# Reading an antibody interface with an HPr family protein

One glutamate stands out at this site: it sits on a strand, and the antibody's light-chain loops meet it through both side chain and backbone. It belongs to our target, an HPr family phosphocarrier protein from Gilvimarinus.

Here is the target: MPQRTVTIVNRKGLHARSAAKLVALGKELPCKVEIHHCDKRADCTSMMALMMLAAGLGTEICVHAEGERAEDALNAVCQLIEAGFDELNEE

And here is our starting antibody Fv: VH: EVQLVQSGAEVKKPGSSVKVSCKASGGTYRNYVVSWVRQAPGQGLEWMGGIIAIYQVANYAQKFQGRVTITADESTSTAYMELSSLRSEDTAVYYCARKGLLGSSSEPSWGQGTLVTVSS VL: NFMLTQPHSVSESPGKTVTISCTRSSGSIIYNNVYWYQQRPGSAPTTVIYRNDERASGVPDRFSGSIDSSSNSASLTISGLKTEDEADYYCQSYVGTVLNPVFGGGTKLTVL

Modelled complex:
């Protein structure tokens, strides 16, 4: 089962707008992707669960993918996160 | 390849302050976290604090809260650590380290160290 | 708040293999990356392993890192041990954020 730990790099972290981008991506994925922070886990298609992670700037989060084309799904999610949800350098 | 070049050794009196610099030669602090770590004689590595330079977001170890200030100047690629109210137990080698926030850039680089001696 | 516990010292003969452990006292080791630093006497630390098992630039492939979730520990393994490997080794991880690192106490490796 592929997994990867990445760092939140946008100022506001995993907030409403960035979580919505992750949900939109997750709905297009061929398999389930889950985000882990500490003891909390969130399906990447669940807005409420993602917001409850409270993953701010500098937080390490673990992305876990399982199922069809899981490595491709993992790469897509991690790419969005490392791009700062397209919010890099925003105040 | 980046080199972190730190300012030279300093001898300080108790009650004074020291400010150590760390320049990223051949590189940048953009999208990096900079940590400051000290090592007293014969002791292990002790984290003091760090800063995410692009956003000026800093955090400090509880032990140093109120005495340490960490800053970064992106225009000069230089980070600073200032420790105030110095005491003899602050005698140590002070290191900076730079770690990228993304992928392979997350390989930490270390400065050469700055000896700070606190004596009367 | 957690600790990273390392043995105080380890020793082994040239050409043999040594493993240095780093045990996390609370929370799972798998959720935060582990780093390994080498420090020779009188020198600054240098990175040997980052992100659990990635070798730093210029580090020989006889150095390897691993994570074991069942023991909640990380390990640095050095095979084909050389006298130049004699150094202090520190593990490091995070309390959730890159702005809150935790260092192990260090392990002195002696090559007999």
């Amino acid at each position: 089962m592929p997994q990867r730990t990445v760092t939140i790099v946008n100022r506001k972290g995993l907030h409403a707008r960035s979580a919505a981008k992750l949900v939109a991506l997750g709905k297009e994925l061929p398999c389930k992707v889950e985000i882990h922070h500490c003891d909390k886990r969130a399906d990447c298609t669940s807005m409420m669960a993602l917001m409850m992670l409270a993953a701010g700037l500098g937080t390490e989060i673990c992305v876990h993918a399982e199922g069809e084309r899981a490595e491709d799904a993992l790469n897509a999610v991690c790419q969005l996160i490392e791009a700062g949800f397209d919010e890099l350098n925003e105040e | 390849e980046v080199q972190l070049v730190q300012s030279g050794a300093e001898v300080k009196k108790p009650g004074s302050s020291v400010k150590v610099s760390c320049k990223a030669s051949g590189g940048t602090y953009r999208n990096y976290v900079v940590s400051w770590v000290r090592q007293a004689p014969g002791q292990g590595l002790e984290w003091m604090g760090g800063i995410i330079a692009i956003y000026q977001v800093a955090n400090y170890a509880q032990k140093f809260q109120g005495r340490v200030t960490i800053t970064a100047d992106e225009s000069t690629s230089t980070a600073y650590m200032e420790l105030s109210s110095l005491r003899s137990e602050d005698t140590a080698v002070y290191y900076c380290a730079r770690k990228g926030l993304l992928g392979s850039s997350s390989e930490p680089s270390w400065g050469q160290g700055t000896l700070v001696t606190v004596s009367s | 708040n957690f600790m990273l516990t390392q043995p105080h010292s380890v020793s082994e003969s040239p050409g043999k293999t040594v493993t240095i452990s780093c045990t996390r006292s609370s929370g799972s080791i798998i959720y935060n990356n582990v780093y390994w630093y080498q420090q020779r006497p009188g020198s600054a630390p240098t990175t040997v392993i980052y992100r659990n098992d990635e070798r730093a630039s210029g580090v020989p492939d006889r150095f390897s890192g691993s994570i074991d979730s069942s023991s909640n520990s990380a390990s640095l393994t050095i095979s084909g041990l050389k006298t130049e490997d004699e150094a202090d080794y520190y593990c490091q991880s995070y309390v959730g954020t890159v702005l809150n690192p935790v260092f192990g106490g260090g392990t002195k490796l002696t090559v007999l």

Every structure and outcome I describe is computed, and none is measured. Numbering runs sequentially along each chain, without an antibody scheme.

That glutamate is target E60, and light-chain N32, N33, Y94 and G96 surround it. The heavy-chain loops cover target V9 and L57 and reach E82 on a helix. We compare each variant with the running best, initially the starting design, and carry forward only improvements.

## 1. Light-chain Y94R

With Y94R on the binder, predicted affinity falls far below that of the running best. This CDR-L3 tyrosine rests against target E60. You might expect arginine to form a salt bridge there, but the variant has no reliable bound pose. I infer that the ring's fit matters more than a complementary charge.

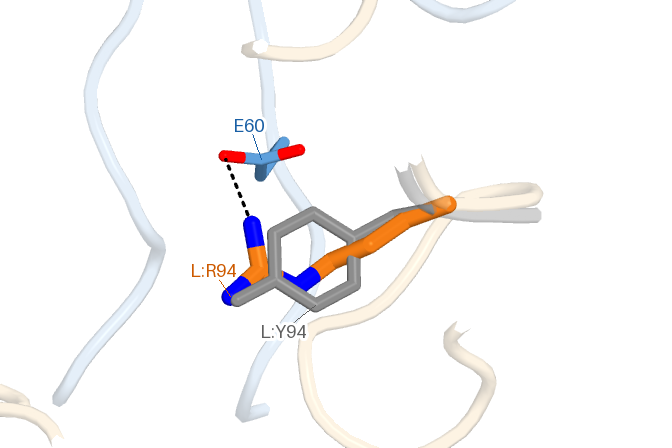
Light-chain Y94R beside target E60, with the old side chain gray, the new one orange and the target blue. Throughout, dashed lines are the polar contacts of just the one model drawn; the discussion ignores those that don't recur across predictions.

## 2. Light-chain Y31E

With Y31E applied, binding is predicted to be greatly reduced. The tyrosine, in CDR-L1, lies against target H36; with glutamate, the complex cannot be placed with confidence. Losing the ring probably hurts, and a negative charge near target D39 may add to the cost.

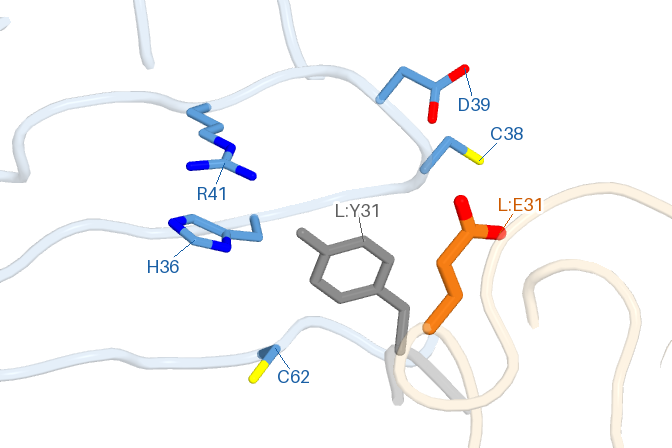
Light-chain Y31E laid onto the earlier pose, with target H36, C38, D39, R41 and C62.

## 3. Heavy-chain I54V

For I54V, computed affinity is essentially unaltered. The CDR-H2 isoleucine only grazes target N89, and the shorter valine makes no lasting contact. Neighbouring heavy-chain Y55 switches from target N89 to E91, while heavy-chain V57 loses its contact with target L57. These changes may roughly cancel.

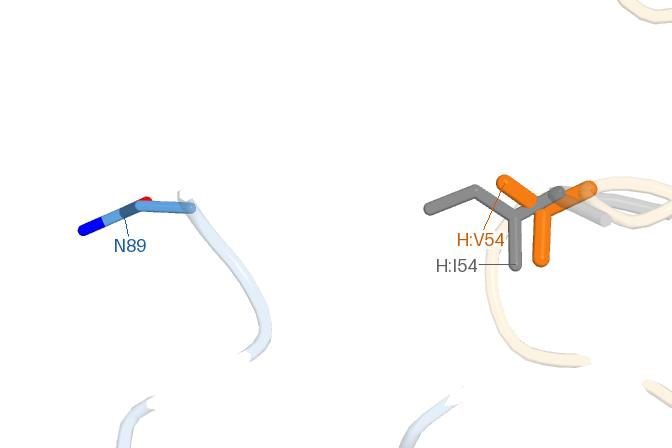
Heavy-chain I54V near target N89.

## 4. Light-chain Y31S

Relative to the running best, Y31S weakens the predicted association. The ring that met target H36 is gone, and no dependable pose emerges. Serine is neutral and keeps a hydroxyl, so charge alone seems unlikely to explain this position's sensitivity.

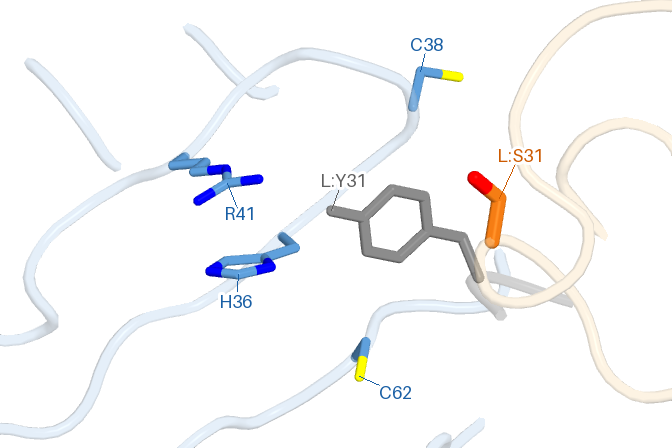
Light-chain Y31S laid onto the earlier pose, with target H36, C38, R41 and C62.

## 5. Heavy-chain R30L

Variant R30L roughly matches the running best in predicted affinity. This CDR-H1 arginine just brushes target N89, and leucine finds no stable partner. Removing the charge apparently costs little at the rim of the interface.

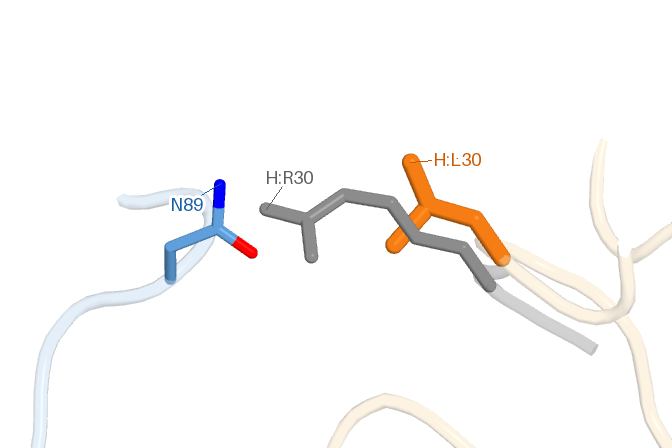
Heavy-chain R30L near target N89.

## 6. Light-chain Y31K

With Y31K applied, we expect reduced binding. Where tyrosine leaned on target H36, lysine leaves the bound arrangement uncertain. Acidic, small polar and basic side chains have now all fared worse, which points to the flat aromatic surface as the useful feature.

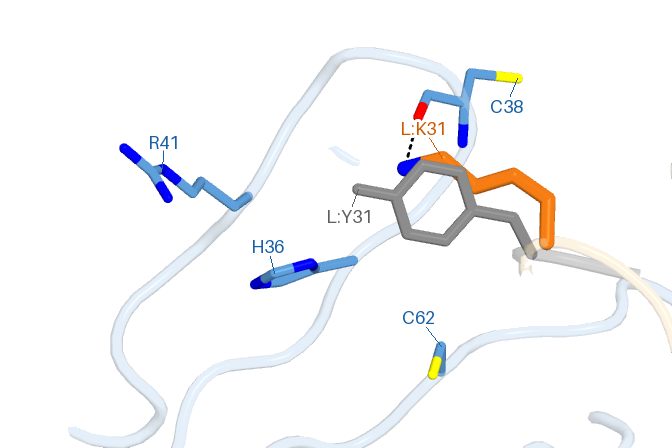
Light-chain Y31K with target H36, C38, R41 and C62.

## 7. Light-chain N33D

For N33D, modelled affinity is about unchanged. The CDR-L1 asparagine touches target T5 and hydrogen-bonds to target E60 through both backbone and side chain. Aspartate keeps the backbone bond, but loses the side-chain bond and puts a like charge against E60. It also gains a hydrogen bond to T5, which may compensate.

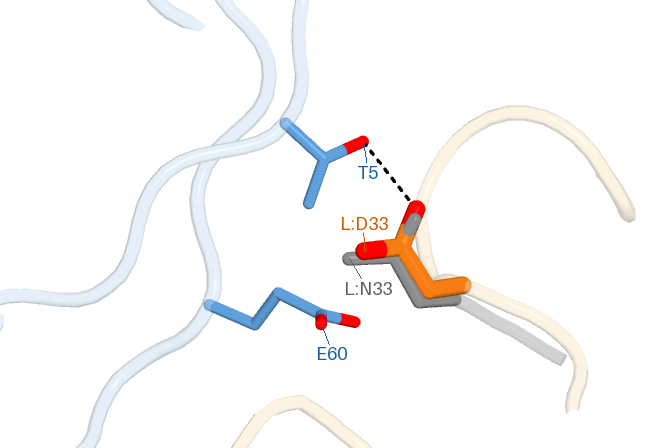
Light-chain N33D with target T5 and E60.

## 8. Heavy-chain R30Y

Relative to the running best, R30Y does not appreciably alter the predicted association. Tyrosine turns arginine's glancing contact with target N89 into a hydrogen bond. Elsewhere, light-chain Y31 gains a hydrogen bond to target H36 and contact with C62. Notice that extra contacts need not help, perhaps because exposed polar groups are already well served by water.

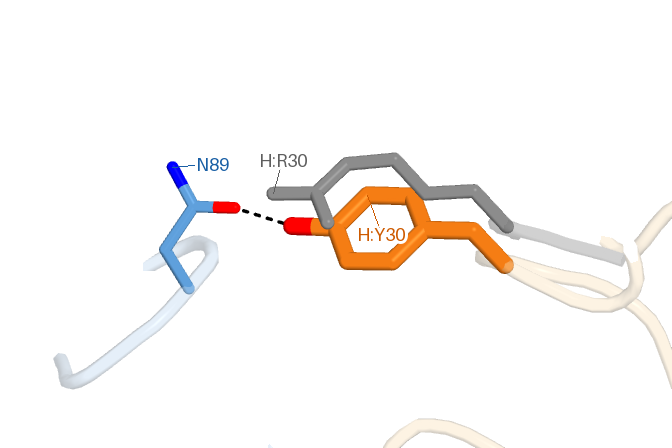
Heavy-chain R30Y near target N89.

## 9. Light-chain G96M

Variant G96M comes out about level with the running best in computed affinity. This CDR-L3 glycine bonds backbone to backbone with target E60. Methionine preserves that bond and reaches target C38, while heavy-chain R30 gains a hydrogen bond to target N89. There is room for a side chain, but the backbone seems to do the work.

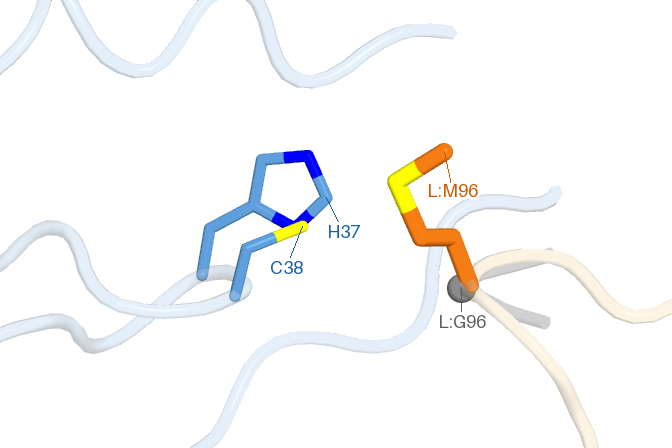
Light-chain G96M with target H37 and C38.

## 10. Heavy-chain V57T

With V57T applied, binding is predicted to be maintained. Valine in CDR-H2 sits against target L57, whereas threonine, similar in shape but more polar, hardly reaches it. Heavy-chain Y55 also lets go of target N89. Both contacts appear to be modest contributors.

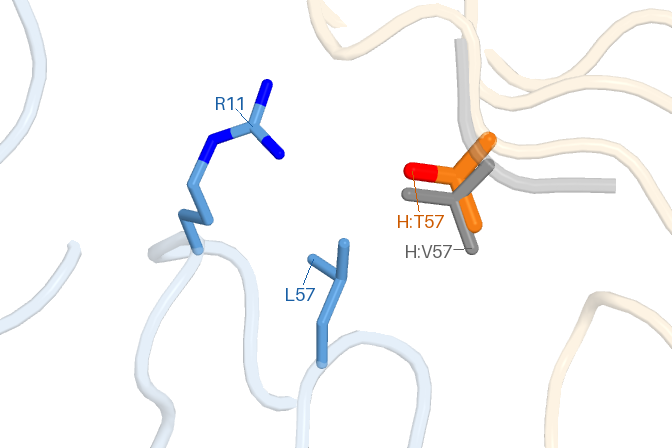
Heavy-chain V57T with target R11 and L57.

## 11. Light-chain V98E

For V98E, predicted affinity is severely compromised. This CDR-L3 valine nestles against target G58, and their backbones share a hydrogen bond. Glutamate yields no trustworthy pose. A likely reason is that such a close approach would strip water from its charge, making the backbone pairing costly.

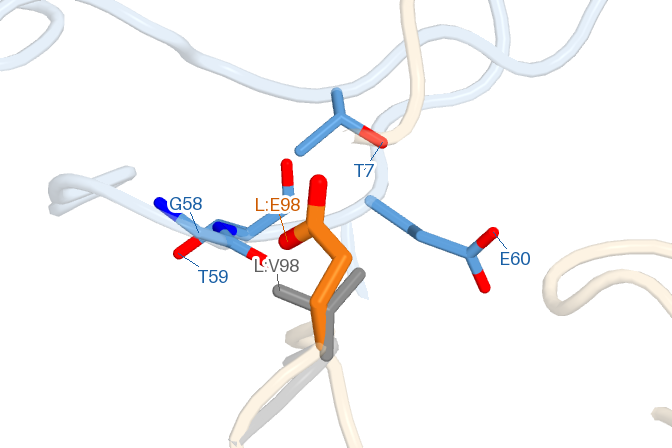
Light-chain V98E laid onto the earlier pose, with target T7, G58, T59 and E60.

## 12. Light-chain Y94F

Relative to the running best, Y94F leaves the modelled association much the same. Phenylalanine lies against target E60 as tyrosine did, and light-chain Y31 picks up contact with target C38. Set beside the arginine variant, this suggests that the ring matters and its hydroxyl is dispensable. Our running best is still the starting design.

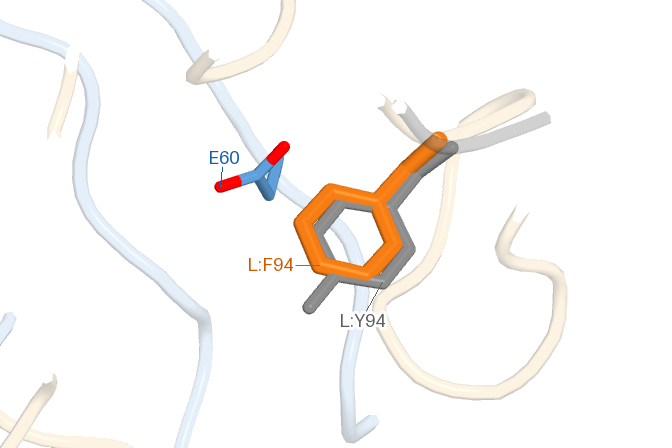
Light-chain Y94F beside target E60.

## 13. Light-chain N33S

Variant N33S raises predicted affinity above the running best. Serine gives up asparagine's contact with target T5 but still hydrogen-bonds to target E60 through backbone and side chain. Light-chain Y31 gains contact with target C38, although that also happened in the previous variant without benefit. More plausibly, a compact, neutral donor fits E60 with less strain. We carry N33S forward.

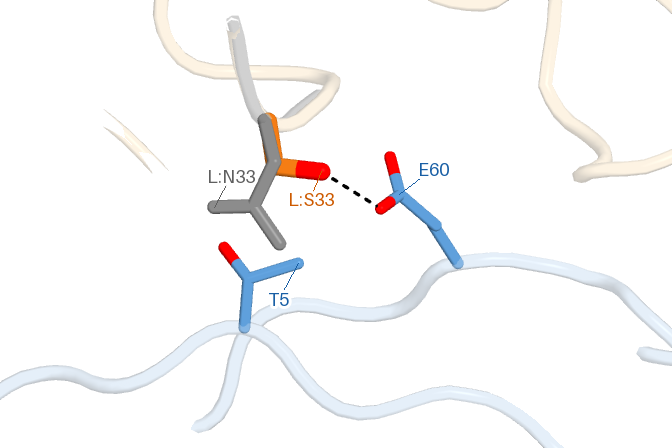
Light-chain N33S with target T5 and E60.

## 14. Light-chain I30G

With I30G applied, binding is predicted to be enhanced. Neither isoleucine nor glycine makes sustained contact with the target, so the contacts do not explain this result. Glycine might let CDR-L1 settle more comfortably, but that is conjecture. The running best now carries light-chain I30G + N33S.

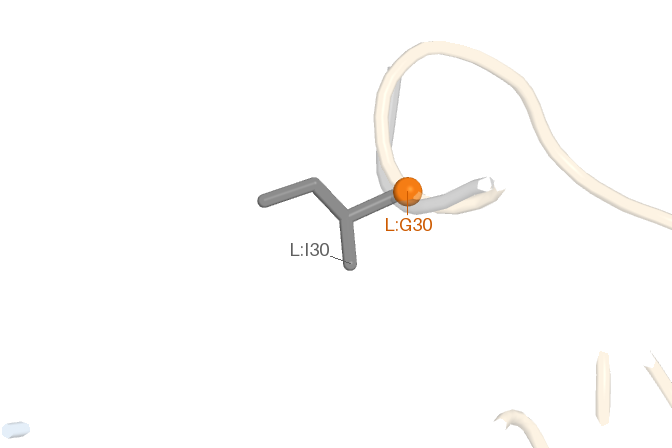
Light-chain I30G, with no target residue close enough to be drawn.

## 15. Heavy-chain G103T

For G103T, computed affinity is greatly improved. In the running best, this CDR-H3 glycine offers target E82 only a backbone hydrogen bond. Threonine keeps it, adds a side-chain hydrogen bond and presses against the glutamate. A backbone amide and a hydroxyl together suit a carboxylate well, which probably explains the gain; the branched side chain may also steady the loop. We keep this replacement.

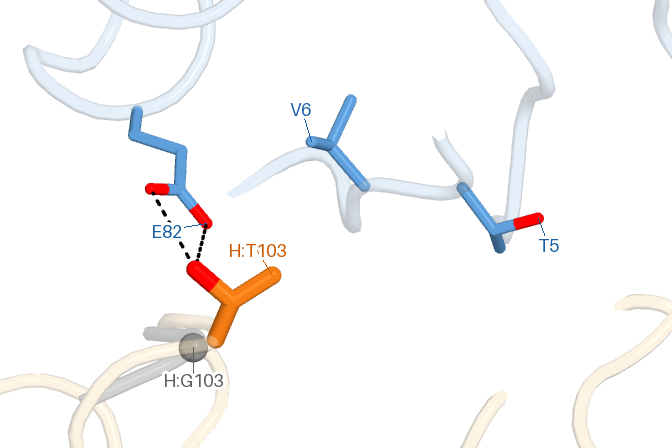
Heavy-chain G103T with target T5, V6 and E82.

## What this target asks of a binder

The overall best combines light-chain I30G + N33S with heavy-chain G103T. Its interface is confidently modelled, and it is predicted to bind far better than the start.

Here is its sequence: VH: EVQLVQSGAEVKKPGSSVKVSCKASGGTYRNYVVSWVRQAPGQGLEWMGGIIAIYQVANYAQKFQGRVTITADESTSTAYMELSSLRSEDTAVYYCARKGLLTSSSEPSWGQGTLVTVSS VL: NFMLTQPHSVSESPGKTVTISCTRSSGSIGYNSVYWYQQRPGSAPTTVIYRNDERASGVPDRFSGSIDSSSNSASLTISGLKTEDEADYYCQSYVGTVLNPVFGGGTKLTVL

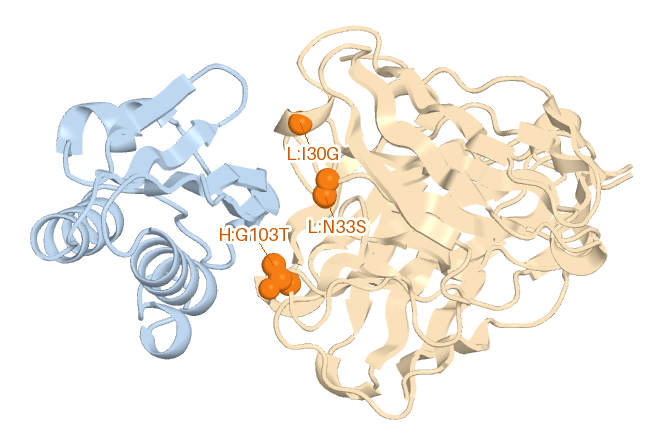
The whole final complex, with the target pale blue, the binder pale orange and side chains that differ from the start as orange spheres.

So what do the predictions favor? First, neutral hydrogen-bond donors at the target's glutamates: light-chain N32 and S33 at E60, and heavy-chain T103 at E82. Small hydroxyl-bearing side chains do well at both sites.

Second, they favor aromatic rings at light-chain 94, against target E60, and light-chain 31, which ends up against target C38 and D39. Just before that ring, glycine is preferred to isoleucine at light-chain 30. Light-chain G96, T97 and V98 hold the target backbone at G58 and E60, with a compact nonpolar side chain suiting position 98.

Third, the modelled interface keeps hydrophobic cover from heavy-chain I52, Y55, V57 and L101 around target V9 and L57, though of these only V57 is varied, and it tolerates threonine.

The predictions argue against removing either light-chain ring or putting glutamate at light-chain 98. They also show little return from the replacements at heavy-chain 30 and 54, on the rim near target N89.